# Fitting an antibody to the charged surface of a four helix bundle

How does a binder grip a surface crowded with charges that water already satisfies? This site on a bacterial four helix bundle protein mixes acidic and basic side chains with nonpolar groups and exposed loop backbone, and each polar group that gets buried needs a new partner.

Target sequence: MDKRTFSFESLDAYRVARRLVCEVYELQKRFPVEERYALCDQIRRAVISVTSNIAEGSGRKSYKEKIHFIEISFGSLTETFSQLINAQDLGYLSENDVENIRPLFNHVAALLSNLKKRYERESSKP

Starting antibody Fv: VH: EVQLVESGGGLVQPGGSLRLSCAASGFKNKVARYHWVRQAPGKGLEWVAAIMTARDLTYYADSVKGRFTISADTSKNTAYLQMNSLRAEDTAVYYCSRIESGPGLDVWGQGTLVTVSS VL: DIQMTQSPSSLSASVGDRVTITCRASQDIDDYLAWYQQKPGKAPKLLIYSATSLQSGVPSRFSGSRSGTDFTLTISSLQPEDFATYYCQQNDSRPSTFGQGTKVEIK

The two are predicted to dock like this:
């Protein structure tokens, strides 16, 4: 085992969240040029924060801090989805565009919840 | 199924006025992005005007600015192009497009012919 | 205004040929370029948006690419139904502008 990897690279929440980042980046390409430095910027920052906060939490020593960063990641996930709804309301995305990506958001949400529960269990070990 | 139907084209004298309508059906979203694109006989496509109803933004080609007005009535799912001070060079088939998704013009009507001739 | 220069203005090709059409923008337009197909007497049909993204329902033989301000529409294996005029359109700036069109004829 010569390859050095960070622990977060093997987390299921991180792996699937990386796929979510790619899909949101493709979806925001559908936004009009008027949003290039507005909604496009905001949604890219929000979805990147999903993966960033998983990684940040993995590097913290205390489980309380680990859990906190998973909660921030979850907040970034919901912020990203809210911005997709805003894009739909503004007429940039169809209802189908948003509904097609919803299962991936739900999957990431479930994985974040499971990771939080894992950290909670580990924090209570004698 | 989404559809757009243009109407209101016809023969008009130079200096006259005409109002085009673009009736939309099958779209679920209340807000809309409408574009008018015209094509003179035997010529290419020319972008004319656009409206983004969610942002209250309108845009015009320089060739029509001050003479044409784009508007939309969201309650009727209809866009309009009011054309004033018409000139012979405005003779074209006028297409309406309403964007369902993306930055490209994805849904088009069949076009309505405007002929400006004395 | 941004000028869009298409080339060639027309071409003839055989069924199965690889066809490329180019469009050059007079300034940087990022990826805000679309490709349309238009058959005689019909409205244009969107093929490619954002320079490289294939519109839903468009055959995979169509593709778009970008190099700086040069954009390319490629038909990997020309079919009889691809007989049409093709237009590029920039949507980076208002007023939006189209290229002058490329007529594709089948030999």
């Amino acid at each position: 085992m010569d390859k050095r990897t960070f622990s977060f690279e093997s987390l299921d929440a991180y792996r699937v969240a990386r796929r979510l980042v790619c899909e949101v980046y493709e979806l925001q390409k559908r936004f009009p040029v008027e949003e290039r430095y507005a909604l496009c910027d905001q949604i890219r920052r929000a979805v990147i924060s999903v993966t960033s906060n998983i990684a940040e939490g993995s590097g913290r020593k205390s489980y309380k801090e680990k859990i906190h960063f998973i909660e921030i990641s979850f907040g970034s996930l919901t912020e990203t989805f809210s911005q997709l709804i805003n894009a739909q309301d503004l007429g940039y995305l169809s209802e189908n565009d948003v509904e097609n990506i919803r299962p991936l958001f739900n999957h990431v949400a479930a994985l974040l919840s499971n990771l939080k529960k894992r950290y909670e269990r580990e924090s209570s070990k004698p | 199924e989404v559809q757009l139907v243009e109407s209101g084209g016809g023969l008009v004298q130079p200096g006259g006025s005409l109002r085009l309508s673009c009736a939309a059906s099958g779209f679920k979203n209340k807000v809309a992005r409408y574009h008018w694109v015209r094509q003179a006989p035997g010529k290419g496509l020319e972008w004319v005007a656009a409206i983004m109803t969610a942002r209250d933004l309108t845009y015009y080609a320089d060739s029509v600015k001050g003479r044409f007005t784009i508007s939309a009535d969201t309650s009727k799912n209809t866009a309009y192009l009011q054309m004033n001070s018409l000139r012979a060079e405005d003779t074209a088939v006028y297409y309406c497009s309403r964007i369902e998704s993306g930055p490209g013009l994805d849904v088009w009507g069949q076009g309505t012919l405007v002929t400006v001739s004395s | 205004d941004i000028q869009m220069t298409q080339s060639p203005s027309s071409l003839s090709a055989s069924v199965g040929d690889r066809v490329t059409i180019t469009c050059r923008a007079s300034q940087d337009i990022d990826d805000y370029l679309a490709w349309y197909q238009q058959k005689p007497g019909k409205a244009p049909k969107l093929l490619i948006y954002s320079a490289t993204s294939l519109q839903s329902g468009v055959p995979s033989r169509f593709s778009g690419s970008r190099s700086g301000t040069d954009f390319t529409l490629t038909i990997s294996s020309l079919q009889p139904e691809d007989f049409a005029t093709y237009y590029c359109q920039q949507n980076d700036s208002r007023p939006s502008t189209f290229g002058q069109g490329t007529k594709v004829e089948i030999k």

Binder residues are marked HC (heavy chain) or LC (light chain) and numbered sequentially along each chain. All structures and changes in binding here are computational predictions, not measurements. Each variant is built on and compared with the current lead, initially the starting design.

## HC P103I and LC D92R

HC P103 rests against target R30, and LC D92 forms a salt bridge with target R36. What happens with isoleucine and arginine in their places?

Result: Affinity is expected to stay about the same, and neither substitution is kept. The isoleucine also reaches target F31, while the arginine touches target V33 but brings a like charge near R36. Added packing may offset the poorer electrostatics.

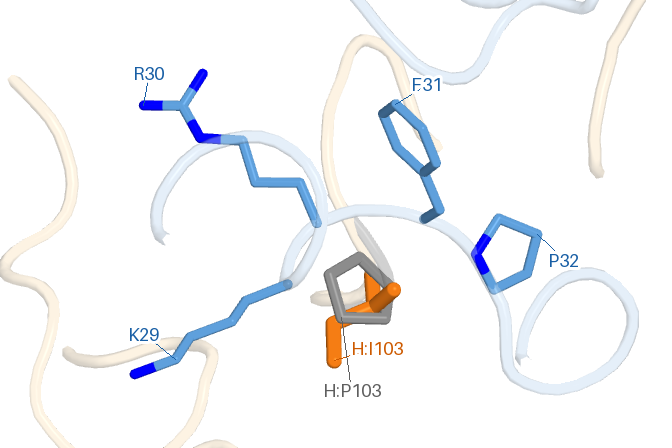
HC P103I, with the old side chain gray, the new one orange, and target K29, R30, F31 and P32 blue. Each close-up shows one of several predicted models, with close polar atoms joined by dashes; a bond that most other predictions lack is treated as absent in the text.

## HC V31T

HC V31 lies against target L90. How does threonine, similar in shape but polar, compare?

Result: No real change in affinity is expected, so valine stays. Threonine keeps the contact and hydrogen bonds to the target backbone at D89, L90 and G91. A hydrogen bond and a salt bridge disappear elsewhere, possibly cancelling any gain.

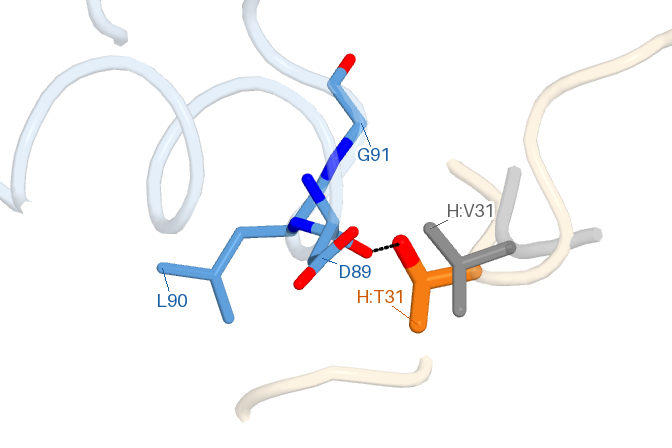
HC V31T beside target D89, L90 and G91.

## HC V31F and LC Y32R

HC V31 touches target L90, and LC Y32 lies against target V33 and R36. What follows from enlarging the first and giving the second a positive charge?

Result: The pair is expected to enhance affinity, and this variant becomes the current lead. Phenylalanine stays on target L90. Arginine retains the V33 contact and hydrogen bonds to the backbone of target F31, despite nearby R36. The HC also gains contacts with target E34 while losing polar ones elsewhere. Either substitution could be responsible.

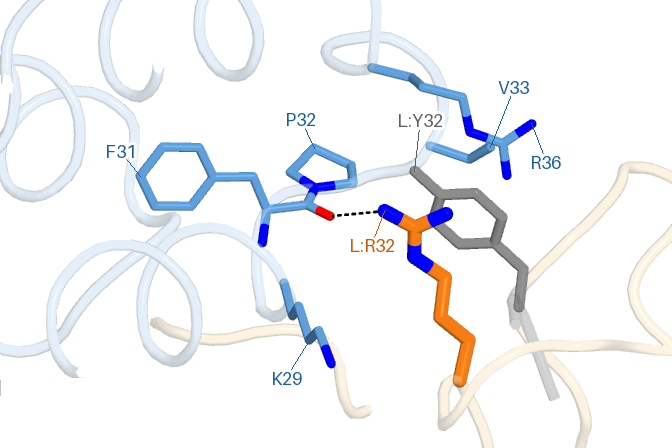
LC Y32R with target K29, F31, P32, V33 and R36.

## HC F31H and LC S53N

HC F31 sits on target L90, while LC S53 only grazes target R30. How do histidine and asparagine fare here?

Result: Together they are expected to reduce affinity, and both are discarded. Histidine still meets target L90, but asparagine finds no lasting partner. A polar ring may suit leucine less well, although polar threonine is tolerated at this position, so the cause is uncertain.

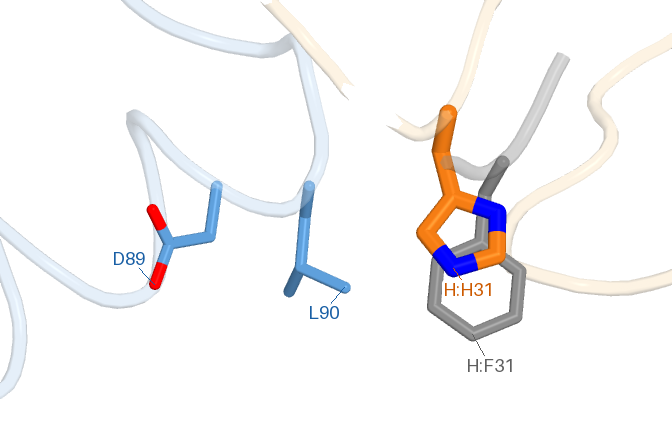
HC F31H next to target D89 and L90.

## LC T52N

LC T52 has no consistent contact with the target. What does asparagine do in its place?

Result: Predicted affinity is essentially unchanged, and the current lead stands. Asparagine does not engage the target either, which probably explains the indifference.

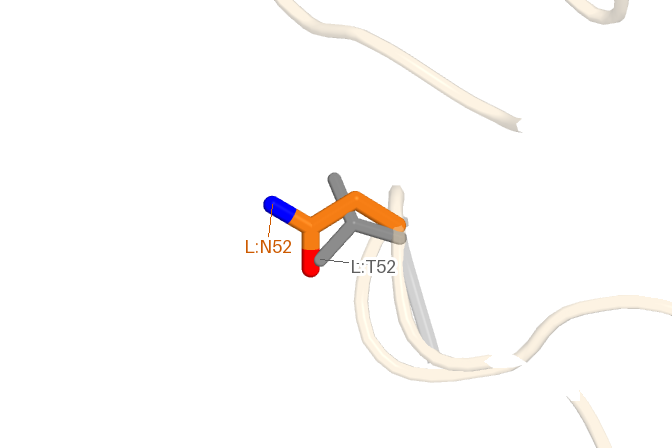
LC T52N, with no target residue close enough to be drawn.

## HC R33L

HC R33 hydrogen bonds to the backbone of target G91 and leans on target Y92. What is the effect of a shorter, nonpolar leucine?

Result: This substitution is expected to enhance affinity and is carried forward. Leucine gives up the hydrogen bond but contacts both target P32 and Y92, while HC E100 gains a backbone hydrogen bond with target S94. The proline and tyrosine rings probably suit a compact hydrocarbon better than a charge that is costly to remove from water.

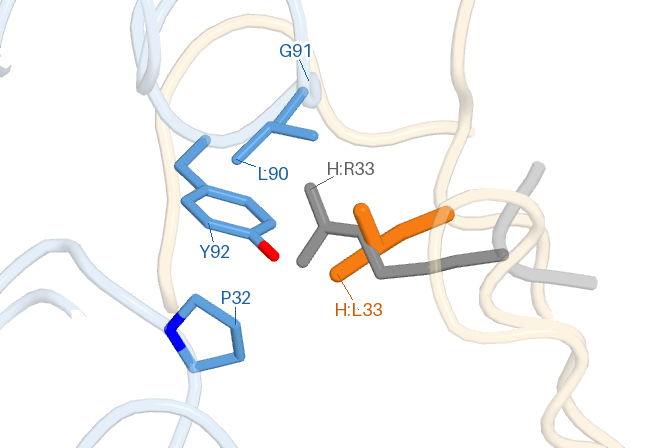
HC R33L among target P32, L90, G91 and Y92.

## HC S101R

In the current lead, HC S101 hydrogen bonds to target R30 and D97. How does arginine behave between these opposite charges?

Result: It is expected to reduce affinity, so serine remains. Arginine forms a salt bridge with target D97 and lies along R30 and S94, but puts its positive charge close to that of R30. Repulsion may outweigh the new bridge, whereas a small hydroxyl can partner both charges.

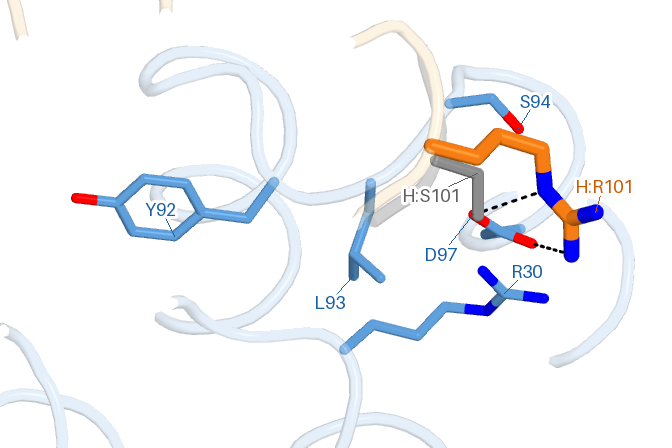
HC S101R with target R30, S94 and D97.

## LC Y49S

LC Y49, a framework residue, rests on target R30 and hydrogen bonds to it. What if it shrinks to serine?

Result: Affinity is expected to hold roughly level, and tyrosine is retained. Serine makes no stable contact with the target, but a salt bridge appears between LC D31 and target K29, which may compensate.

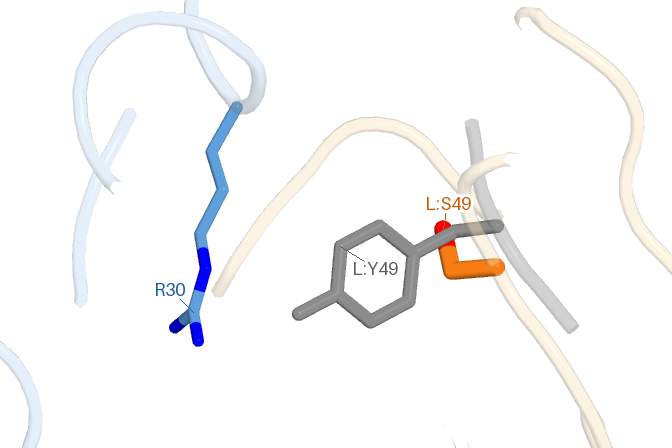
LC Y49S near target R30.

## HC L57Y and HC Y59I

HC L57 just brushes target E34, while HC Y59 lies against that glutamate and hydrogen bonds to it. What comes of tyrosine at the first position and isoleucine at the second?

Result: The exchange is expected to be about neutral for affinity and is not adopted. The new tyrosine settles against target E34, which the isoleucine scarcely reaches. One ring seems able to stand in for the other.

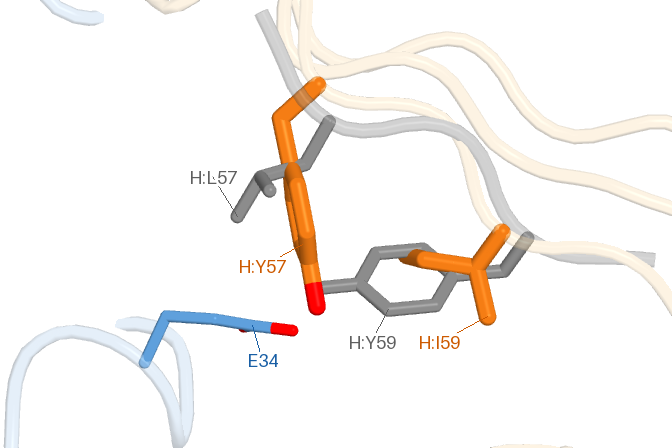
HC L57Y and HC Y59I around target E34.

## HC L33M and HC P103Y

HC L33 contacts target P32 and Y92, and HC P103 contacts target R30. How does the interface respond to methionine and tyrosine, respectively?

Result: This variant is expected to reduce affinity sharply and is dropped. Tyrosine spreads over target K29 through P32 and hydrogen bonds to the F31 backbone. Methionine, however, loses leucine's packing, and the hydrogen bonds from HC S101 to target D97 and from HC G102 to target R30 vanish. The large ring may displace its neighbours, though neither substitution is tested alone.

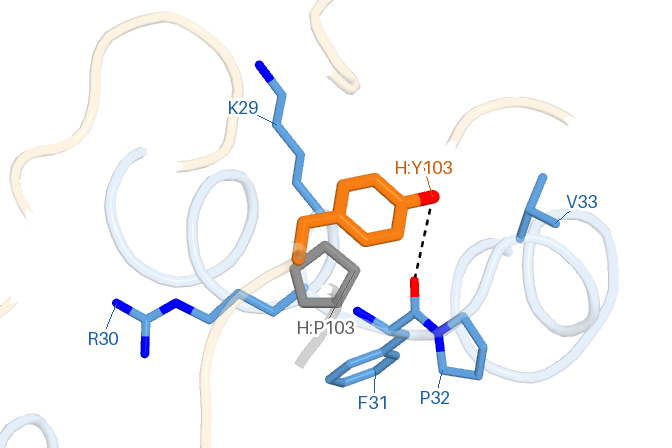
HC P103Y alongside target K29, R30, F31, P32 and V33.

## HC G102L

The backbone of HC G102 hydrogen bonds to target R30 and to the backbone of target Y92. What does adding a leucine side chain do?

Result: A large reduction in affinity is expected, and glycine stays. Both hydrogen bonds are lost, leucine hardly meets target R30, and HC L33 comes away from target P32 and Y92. Glycine probably permits a close approach or a loop shape that leucine cannot.

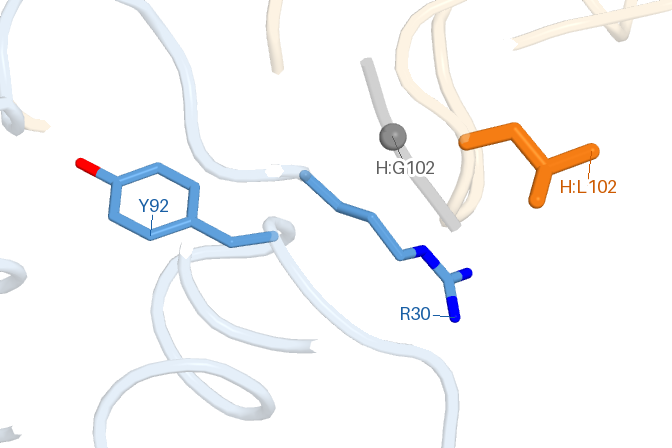
HC G102L with target R30 and Y92.

## LC S50A and LC D92L

LC S50 lightly touches target K29, and LC D92 pairs with the charge of target R36. What happens when they become nonpolar alanine and leucine?

Result: Expected affinity hardly moves, leaving the current lead in place. Alanine has no regular contact, and leucine only skims target V33 and R36. The lost salt bridge may be worth little, as is common for ion pairs exposed to water.

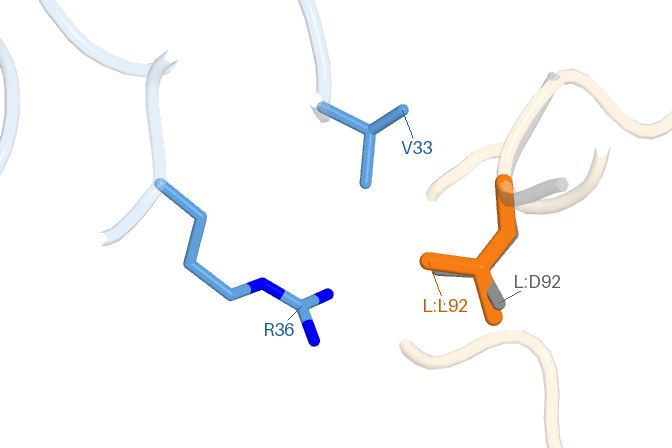
LC D92L near target V33 and R36.

## LC Y49W

LC Y49 meets target R30 through packing and a hydrogen bond. How does tryptophan compare?

Result: Tryptophan is expected to enhance affinity and joins the current lead. It gives up the hydrogen bond but covers target K29 as well as R30. Its broader ring probably suits the long hydrocarbon stems of these side chains. Since serine roughly matches tyrosine here, the extra reach seems to matter more than merely having a ring.

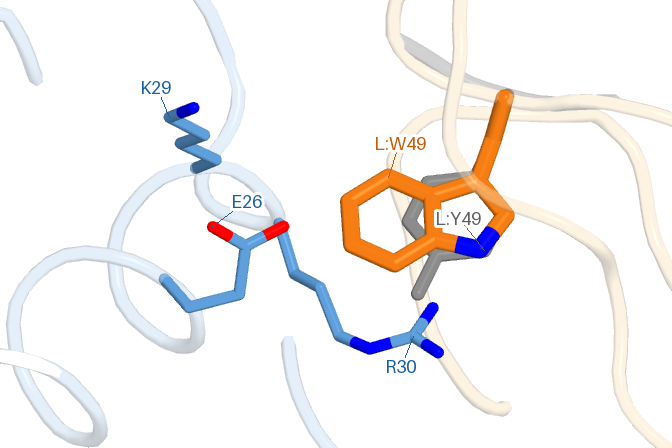
LC Y49W with target E26, K29 and R30.

## HC N29Q

HC N29 lies against target D89. What changes when glutamine extends its amide by one carbon?

Result: Little difference in affinity is expected, so asparagine is kept. Glutamine instead touches target G91 and hydrogen bonds to the backbone of target L93, apparently an even trade.

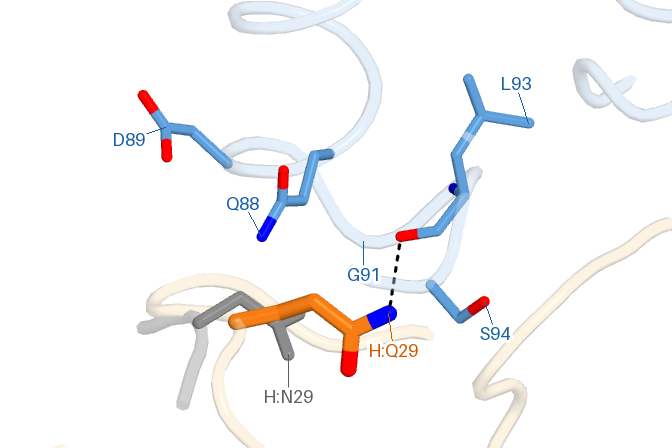
HC N29Q with target Q88, D89, G91, L93 and S94.

## HC N29Q and HC F31V

HC N29 touches target D89, and HC F31 touches target L90. What if glutamine at the first position accompanies a return to valine at the second?

Result: The combination is expected to leave affinity much as it is, and is not retained. Glutamine contacts target Q88 and D89, bonding to the Q88 backbone, while valine still meets target L90. Because HC N29Q alone is neutral, phenylalanine appears to offer little over valine in this setting.

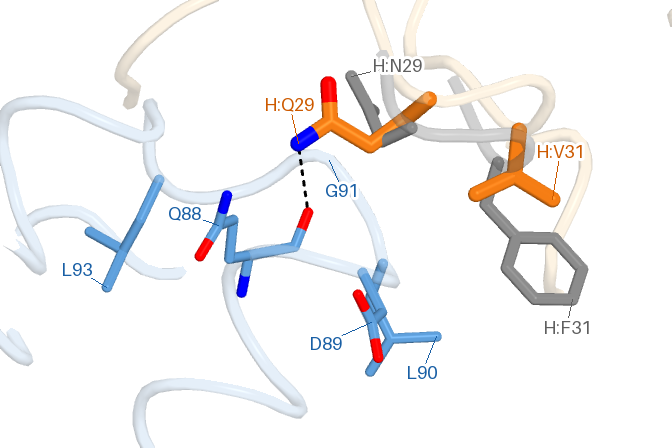
HC N29Q and HC F31V beside target Q88, D89, L90, G91 and L93.

## Which design comes out ahead?

The overall best carries HC V31F, HC R33L, LC Y32R and LC Y49W. Together they are expected to enhance affinity greatly over the start.

Final sequence: VH: EVQLVESGGGLVQPGGSLRLSCAASGFKNKFALYHWVRQAPGKGLEWVAAIMTARDLTYYADSVKGRFTISADTSKNTAYLQMNSLRAEDTAVYYCSRIESGPGLDVWGQGTLVTVSS VL: DIQMTQSPSSLSASVGDRVTITCRASQDIDDRLAWYQQKPGKAPKLLIWSATSLQSGVPSRFSGSRSGTDFTLTISSLQPEDFATYYCQQNDSRPSTFGQGTKVEIK

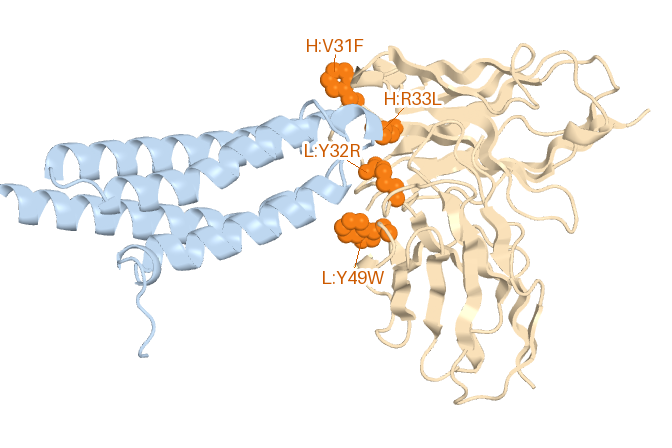
The final complex, with the target pale blue, the binder pale orange, and side chains that differ from the start as orange spheres.

## What does this target want from a binder?

The predictions favor nonpolar packing around a closely fitted, hydrogen-bonded loop. The clearest gains come from leucine at HC 33, against target P32 and Y92, and tryptophan at LC 49, across target K29 and R30. In the loop, they favor serine at HC 101, between target R30 and D97, and glycine at HC 102, bonded to target R30 and Y92.

HC 31 covers target L90, with valine, threonine or phenylalanine each acceptable where tried. Arginine at LC 32 meets target V33, though its benefit is never isolated. HC R55, HC Y59 and LC R94 supply polar partners for target E34 and E35, while the salt bridge from LC D92 to target R36 appears dispensable.

The predictions argue against bulk at HC 102 and arginine at HC 101. They also disfavor HC L33M with HC P103Y, and HC F31H with LC S53N, as pairs. New contacts seem a poor bargain when they cost the central loop its hydrogen bonds.